Q: How can a small protein grip a patch of greasy side chains ringed by charges of both signs? The target is 5-carboxymethyl-2-hydroxymuconate isomerase from Pseudomonas, and the binder has 86 residues.

Target: MPHFIVDYTANLENELELDVLFGKVHRQLIEMQLFPTGGIRSRARRIEHYCFADGLGDYAGIHVVLKLNAARPKAVREEIGKHIFATLQAHFADLQARRYLALSMEVGLFHPESFFNSNNLHALFDHPPR

Starting binder: NDEEEKYEQLRDIFNIQAYIVYADLKKNGFSVFPNEEELIEFAKAALLEAMEEALEEEDEEYDEDDIEELREEAFEQLEKMIRRLQ

In silico complex, binder last:
Amino acid sequence: MPHFIVDYTANLENELELDVLFGKVHRQLIEMQLFPTGGIRSRARRIEHYCFADGLGDYAGIHVVLKLNAARPKAVREEIGKHIFATLQAHFADLQARRYLALSMEVGLFHPESFFNSNNLHALFDHPPR
Amino acid sequence: NDEEEKYEQLRDIFNIQAYIVYADLKKNGFSVFPNEEELIEFAKAALLEAMEEALEEEDEEYDEDDIEELREEAFEQLEKMIRRLQ
């Protein structure tokens, strides 16, 4: 159940095309054939208070956490992260060319024994809608 | 159970290799191949080599019947992904 979570600084409002990004990432994750489609989730959070570097410029930040099940092999999680980050770099390339932007991503883990889930979206994709 | 978990791990290992081959071909274009069948043959050969390398890097020992089954599944998935591009 991958969770794609974007934190972005408020000075980037209306410059992210997040719906386009989410579409790209979801299509990519579906193509990997590792995840039930109904379990793929994305969200973004607008960060109002931030400081980068010396604090003196109009600096922007985007930090992504892609949360993956710790039961997945480490090599598989690393490849997923590498390919998703390449998508982030491509999506934000023009933005980073015209702004000072710190773009980063990490693979976060959730452990099955600590993860609780009730998701009825699975029924839509285990049994195709009519 | 532990056998089911190892099976799912092996499926993940093979499926990500199929995706990597697919993504590389998609990125680099398909124009160098005279037809779809030659493209698919090349892709499957690349995938076979990638799956063998991925297994060599694993500490776990997997059941040979599972390896054969999941290898064929990965080949079918890669072929399906390529045909959808055309």

A: It has to cover the target's Met32, Leu34, Pro73 and Val76 while accommodating Glu31, Arg72 and Glu79. The binder's first helix does most of this: Ile16 lies against Met32 and Val76, and Asp12 forms a salt bridge with Arg72. All structures and binding effects here come from computer models, not measurements.

Q: What does the first round, Q9Y+D12I+N15L+I20H, do to the binder?

A: It is predicted to diminish binding sharply. No reliable bound arrangement emerges. Ile12 cannot pair with the target's Arg72, nor can Leu15's side chain hydrogen-bond to the target backbone, but neither loss is tested separately.

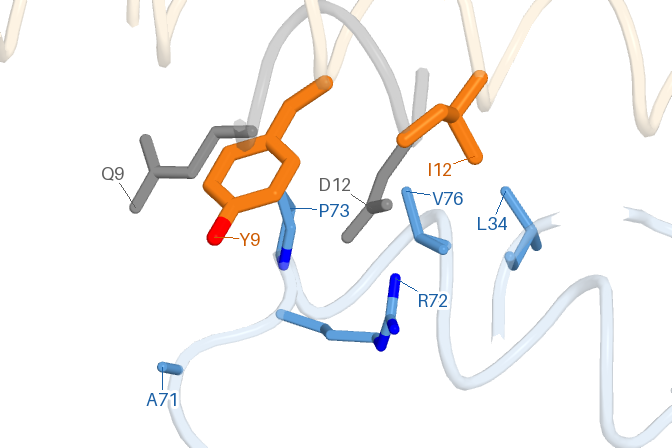
D12I and Q9Y near the target's Arg72 and Pro73, with old side chains gray, new ones orange and target residues blue. In every panel, a dashed line is a polar contact in that particular model; the text follows the consensus of the predictions, so the two can differ.

Q: And N15S alone?

A: Predicted affinity is about the same. The shorter serine hydrogen-bonds to the backbone of the target's Met32 instead of Gln33, apparently an even trade. The parent sequence, the best so far, stays.

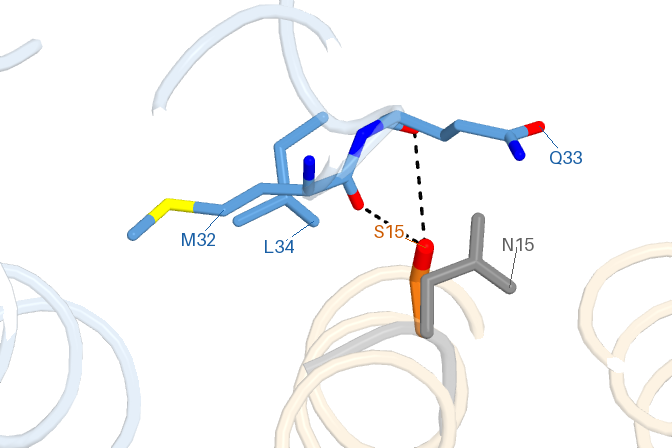
N15S beside the target's Met32, Gln33 and Leu34.

Q: What about D12H+I13W+I20A+Y22E?

A: This is expected to be a far weaker binder. Its placement is uncertain, so explanations are tentative. The acid facing the target's Arg72 disappears, bulky Trp13 may crowd the interface, and Glu22 could repel the target's Glu31, formerly a hydrogen-bond partner.

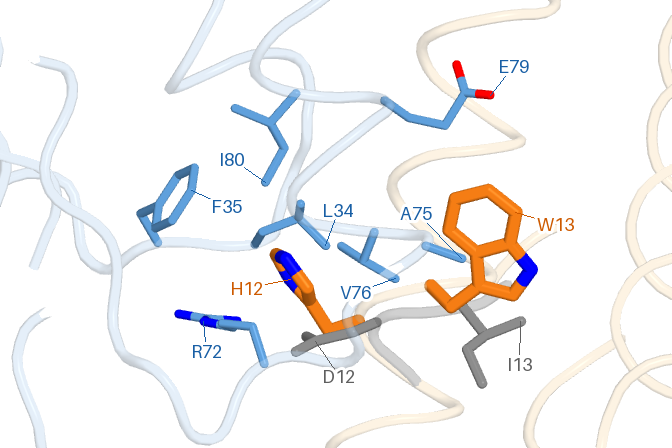
D12H and I13W laid onto the parent's pose, near the target's Leu34, Arg72 and Val76.

Q: How does E5R+Y19W+Y22V+Q77N fare?

A: It is predicted to bind worse. Trp19 still covers the target's Met32 and His83 but lacks tyrosine's hydrogen bond to Gln28. The smaller Val22 loses the target's Glu31, and Asn77 only grazes its Gln33. Shortened reach may be the cost.

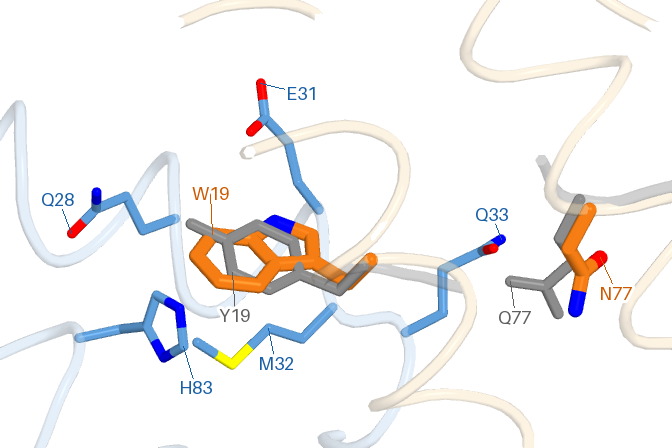
Y19W and Q77N with the target's Gln28, Glu31, Met32, Gln33 and His83.

Q: What happens with F42D?

A: Predicted affinity is higher, and the substitution enters the parent sequence. Neither side chain, on the binder's second helix, has lasting contact with the target, so the contacts do not explain the gain.

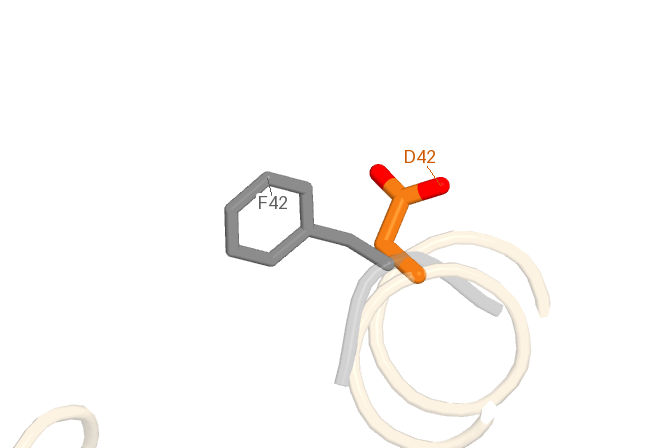
F42D, with no target residue close enough to draw.

Q: And Y19F+I20T+A43G+M81L?

A: The set is predicted to boost binding and is carried forward. Phe19 keeps an aromatic ring against the target's Met32 and His83, though the hydrogen bond to Gln28 goes. Thr20 adds hydrogen bonds to the target's Glu79 and His83, polar groups that isoleucine could only lean on. On the third helix, Leu81 settles against the target's Glu31 and Gln77 bonds to that residue's backbone, while the binder's Tyr22 and Lys26 let go of it. Gly43 is off the interface. Thr20's chemistry looks suitable, but no substitution can take sole credit.

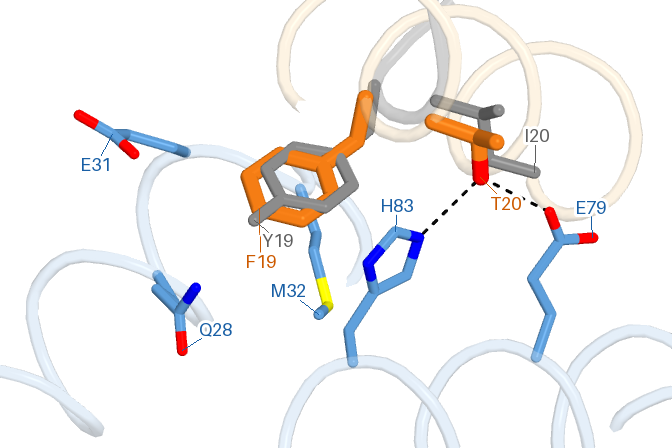
Y19F and I20T among the target's Gln28, Glu31, Met32, Glu79 and His83.

Q: What of Q9V+D12N+I13T+E73K?

A: That is a poorer predicted binder. Neutral Asn12 makes a hydrogen bond to the target's Arg72 in place of the salt bridge, and the binder's Arg11 now sits near that same positive charge. Thr13 leaves the target's Pro73, although Val9 still touches it. Less favorable electrostatics is a plausible cause.

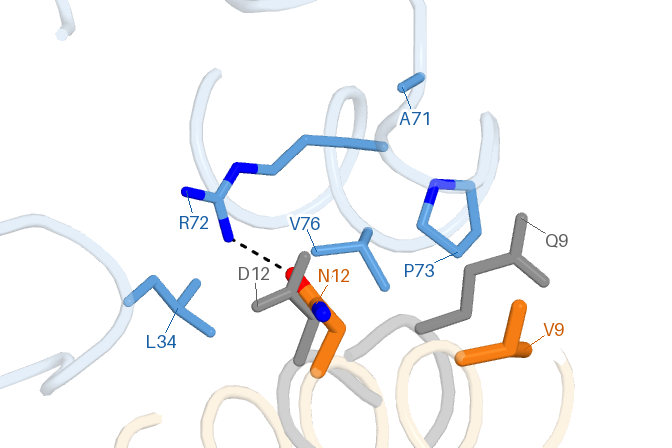
D12N and Q9V near the target's Leu34, Arg72, Pro73 and Val76.

Q: What does Q9D+N15S+V32T+L55V do?

A: It is predicted to bind better and becomes the parent sequence. Asp9 keeps contact with the target's Pro73 and adds a salt bridge to Arg130, near the chain's end. The binder's Glu8 also engages Arg130, and its Arg11 meets Pro129, though Ile13 leaves Pro73. Ser15 rests against the target's Leu34. Since N15S alone changed little and Thr32 and Val55 are off the interface, the new charge pair is the likeliest contributor, though it is not isolated.

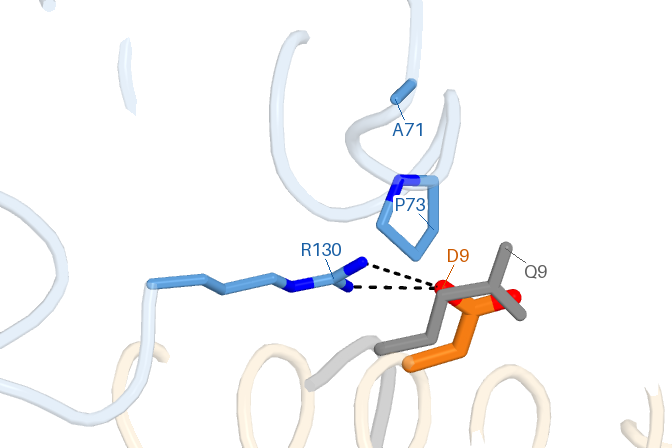
Q9D with the target's Ala71, Pro73 and Arg130.

Q: And E58S?

A: Predicted binding is essentially unchanged, so the parent sequence stands. This second-helix position has no steady partner on the target with either side chain.

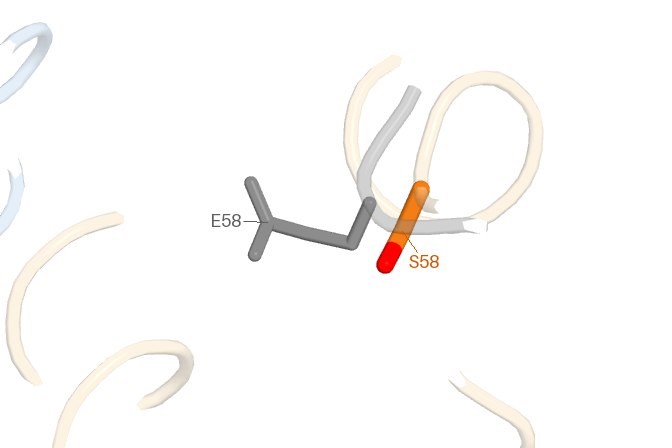
E58S, with no target residue within drawing range.

Q: How about E8L+F19Q+Y22N+Q77S?

A: Predicted affinity is much lower. The models find no dependable placement. Gln19 gives up the ring covering the target's Met32 and His83, and Ser77 is probably too short for glutamine's hydrogen bonds to the backbone of the target's Glu31 and Met32. Either could matter, as could the other substitutions.

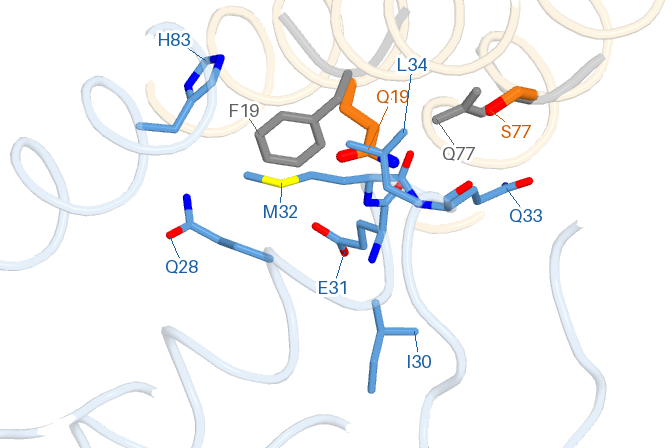
F19Q and Q77S overlaid on the parent's pose, by the target's Glu31, Met32, Gln33 and His83.

Q: What comes of D12A+T20I+Y22F+D59G?

A: It is a far poorer predicted binder, with no trustworthy pose. In the parent sequence, Asp12 pairs with both Arg72 and Arg130 of the target, which alanine cannot do. Ile20 likewise cannot make threonine's hydrogen bonds, but earlier designs dock with isoleucine there, so suspicion falls more on D12A.

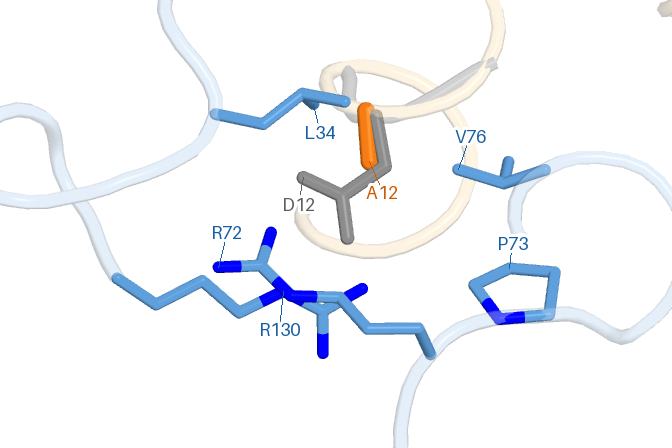
D12A placed on the parent's pose, near the target's Leu34, Arg72, Val76 and Arg130.

Q: And A23T?

A: Predicted affinity hardly moves. The larger threonine makes fuller contact with the target's His83, while the binder's Tyr22 slips off Glu31, perhaps cancelling any benefit. It is not kept.

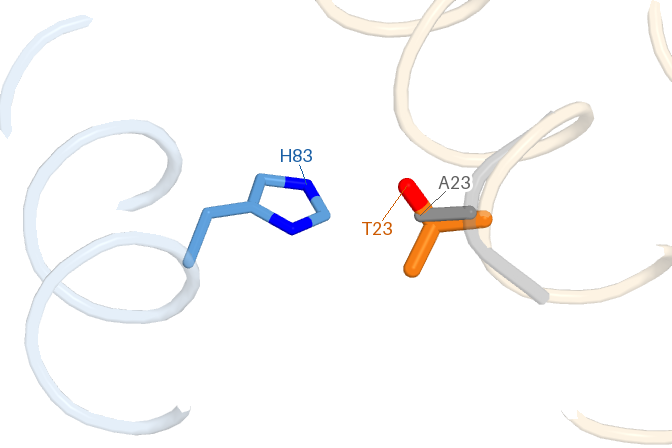
A23T beside the target's His83.

Q: What about L39A?

A: It is expected to bind about as well as the parent sequence, which stays. Neither leucine nor alanine at this second-helix position engages the target.

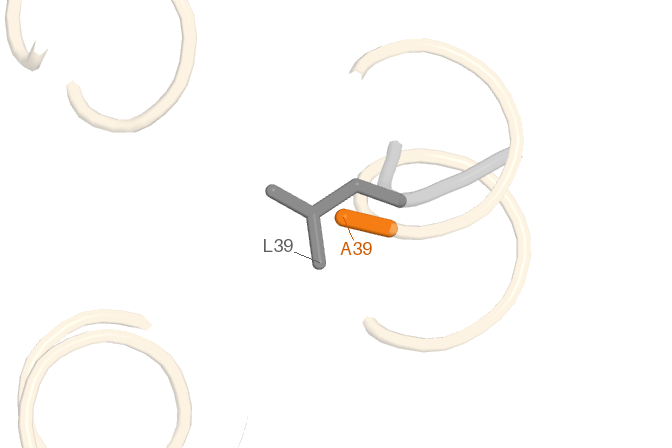
L39A, with no target residue near enough to show.

Q: How does D9M+R11L+Y22K+Q77S turn out?

A: It is predicted to diminish binding greatly. Met9 still touches the target's Pro73 but cannot form the salt bridge to Arg130, and Leu11 contacts Arg130 instead of Pro129. At the other end, Lys22 and Ser77 have no lasting target contact, the binder's Phe19 loses Gln28, and its Leu81 loses Glu31. Both ends of the interface seem to loosen.

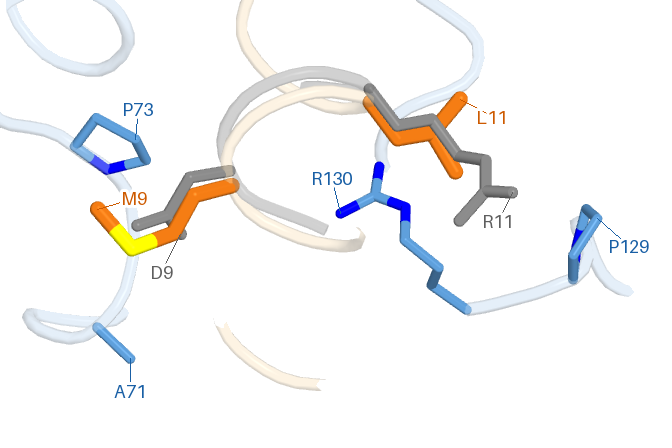
D9M and R11L with the target's Pro73, Pro129 and Arg130.

Q: And Y22F+K27D+D59G+D65A?

A: Predicted affinity stays level, and the parent sequence is retained. Phe22 only brushes the target's Glu31, and the other positions are off the interface. Tolerance of Y22F and D59G here suggests that the earlier drop with D12A+T20I+Y22F+D59G comes from position 12, position 20 or both.

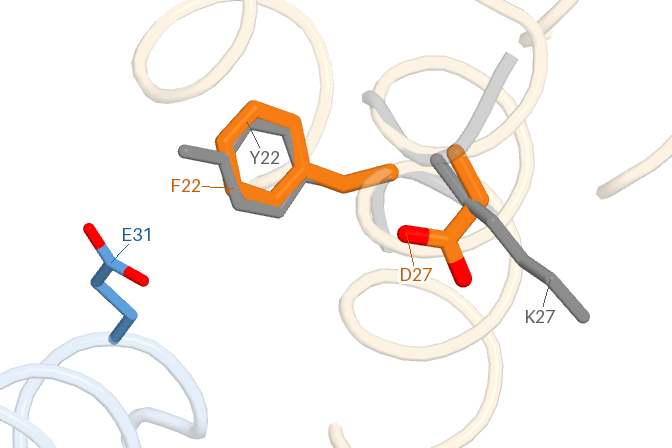
Y22F and K27D, shown with the target's Glu31.

Q: What does E8W+F19Y+Q77E+L81F give?

A: It is expected to be a much weaker binder, and the models cannot place it with confidence. Glu77 cannot donate glutamine's hydrogen bonds and may repel the target's Glu31, while Trp8 and Phe81 add bulk at contact points. Tyr19 is present in earlier docked designs, making it a less likely cause.

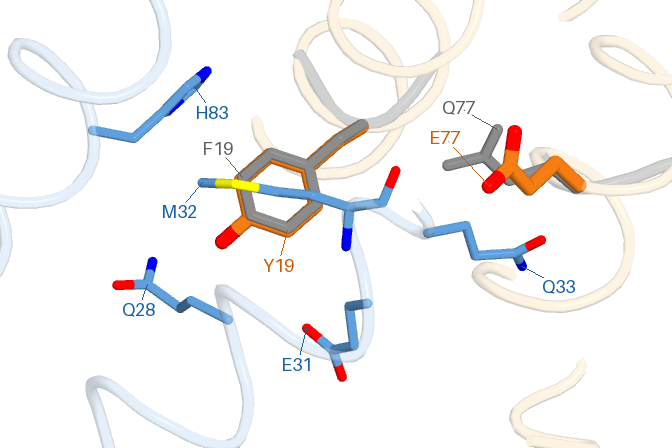
F19Y and Q77E superimposed on the parent's pose, near the target's Gln28, Glu31, Met32 and His83.

Q: Which design comes out best?

A: The one combining F42D, Y19F+I20T+A43G+M81L and Q9D+N15S+V32T+L55V. It is predicted to bind far better than the start, with a confidently modelled interface.

Final binder: NDEEEKYEDLRDIFSIQAFTVYADLKKNGFSTFPNEEELIEDGKAALLEAMEEAVEEEDEEYDEDDIEELREEAFEQLEKLIRRLQ

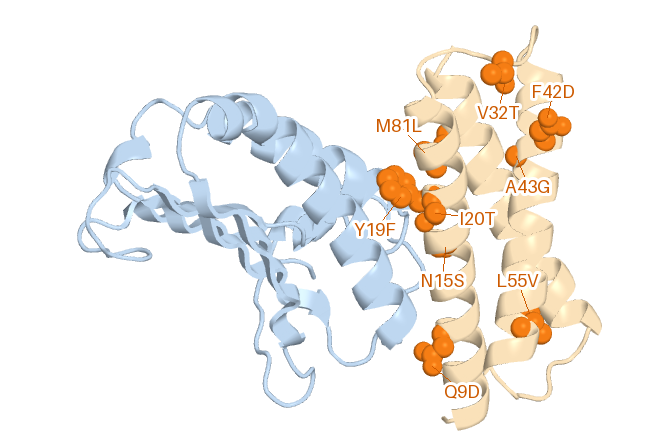
The final complex, with the target pale blue, the binder pale orange and side chains that differ from the start as orange spheres.

Q: So what does this target want from a binder?

A: The predictions favor a hydrophobic center with matched polar groups around it, though most evidence comes from grouped substitutions. In the center, the binder's Ile16 covers the target's Met32, Leu34, Val76 and Ile80, and Phe19 lays a ring against Met32 and His83. At one end, acids at binder positions 9 and 12 meet the target's Arg130 and Arg72. At the other, a small hydroxyl side chain at binder position 20 bonds to the target's Glu79 and His83. From the third helix, Gln77 reaches the backbone of the target's Glu31 and Met32, while Leu81 touches Glu31 and Arg84 forms a salt bridge with it.

Binder position 15 accepts serine or asparagine, and position 22 tyrosine or phenylalanine. The predictions argue against combinations that neutralize Asp9 or Asp12, remove the ring at 19, shorten Gln77 or put an acid beside the target's Glu31.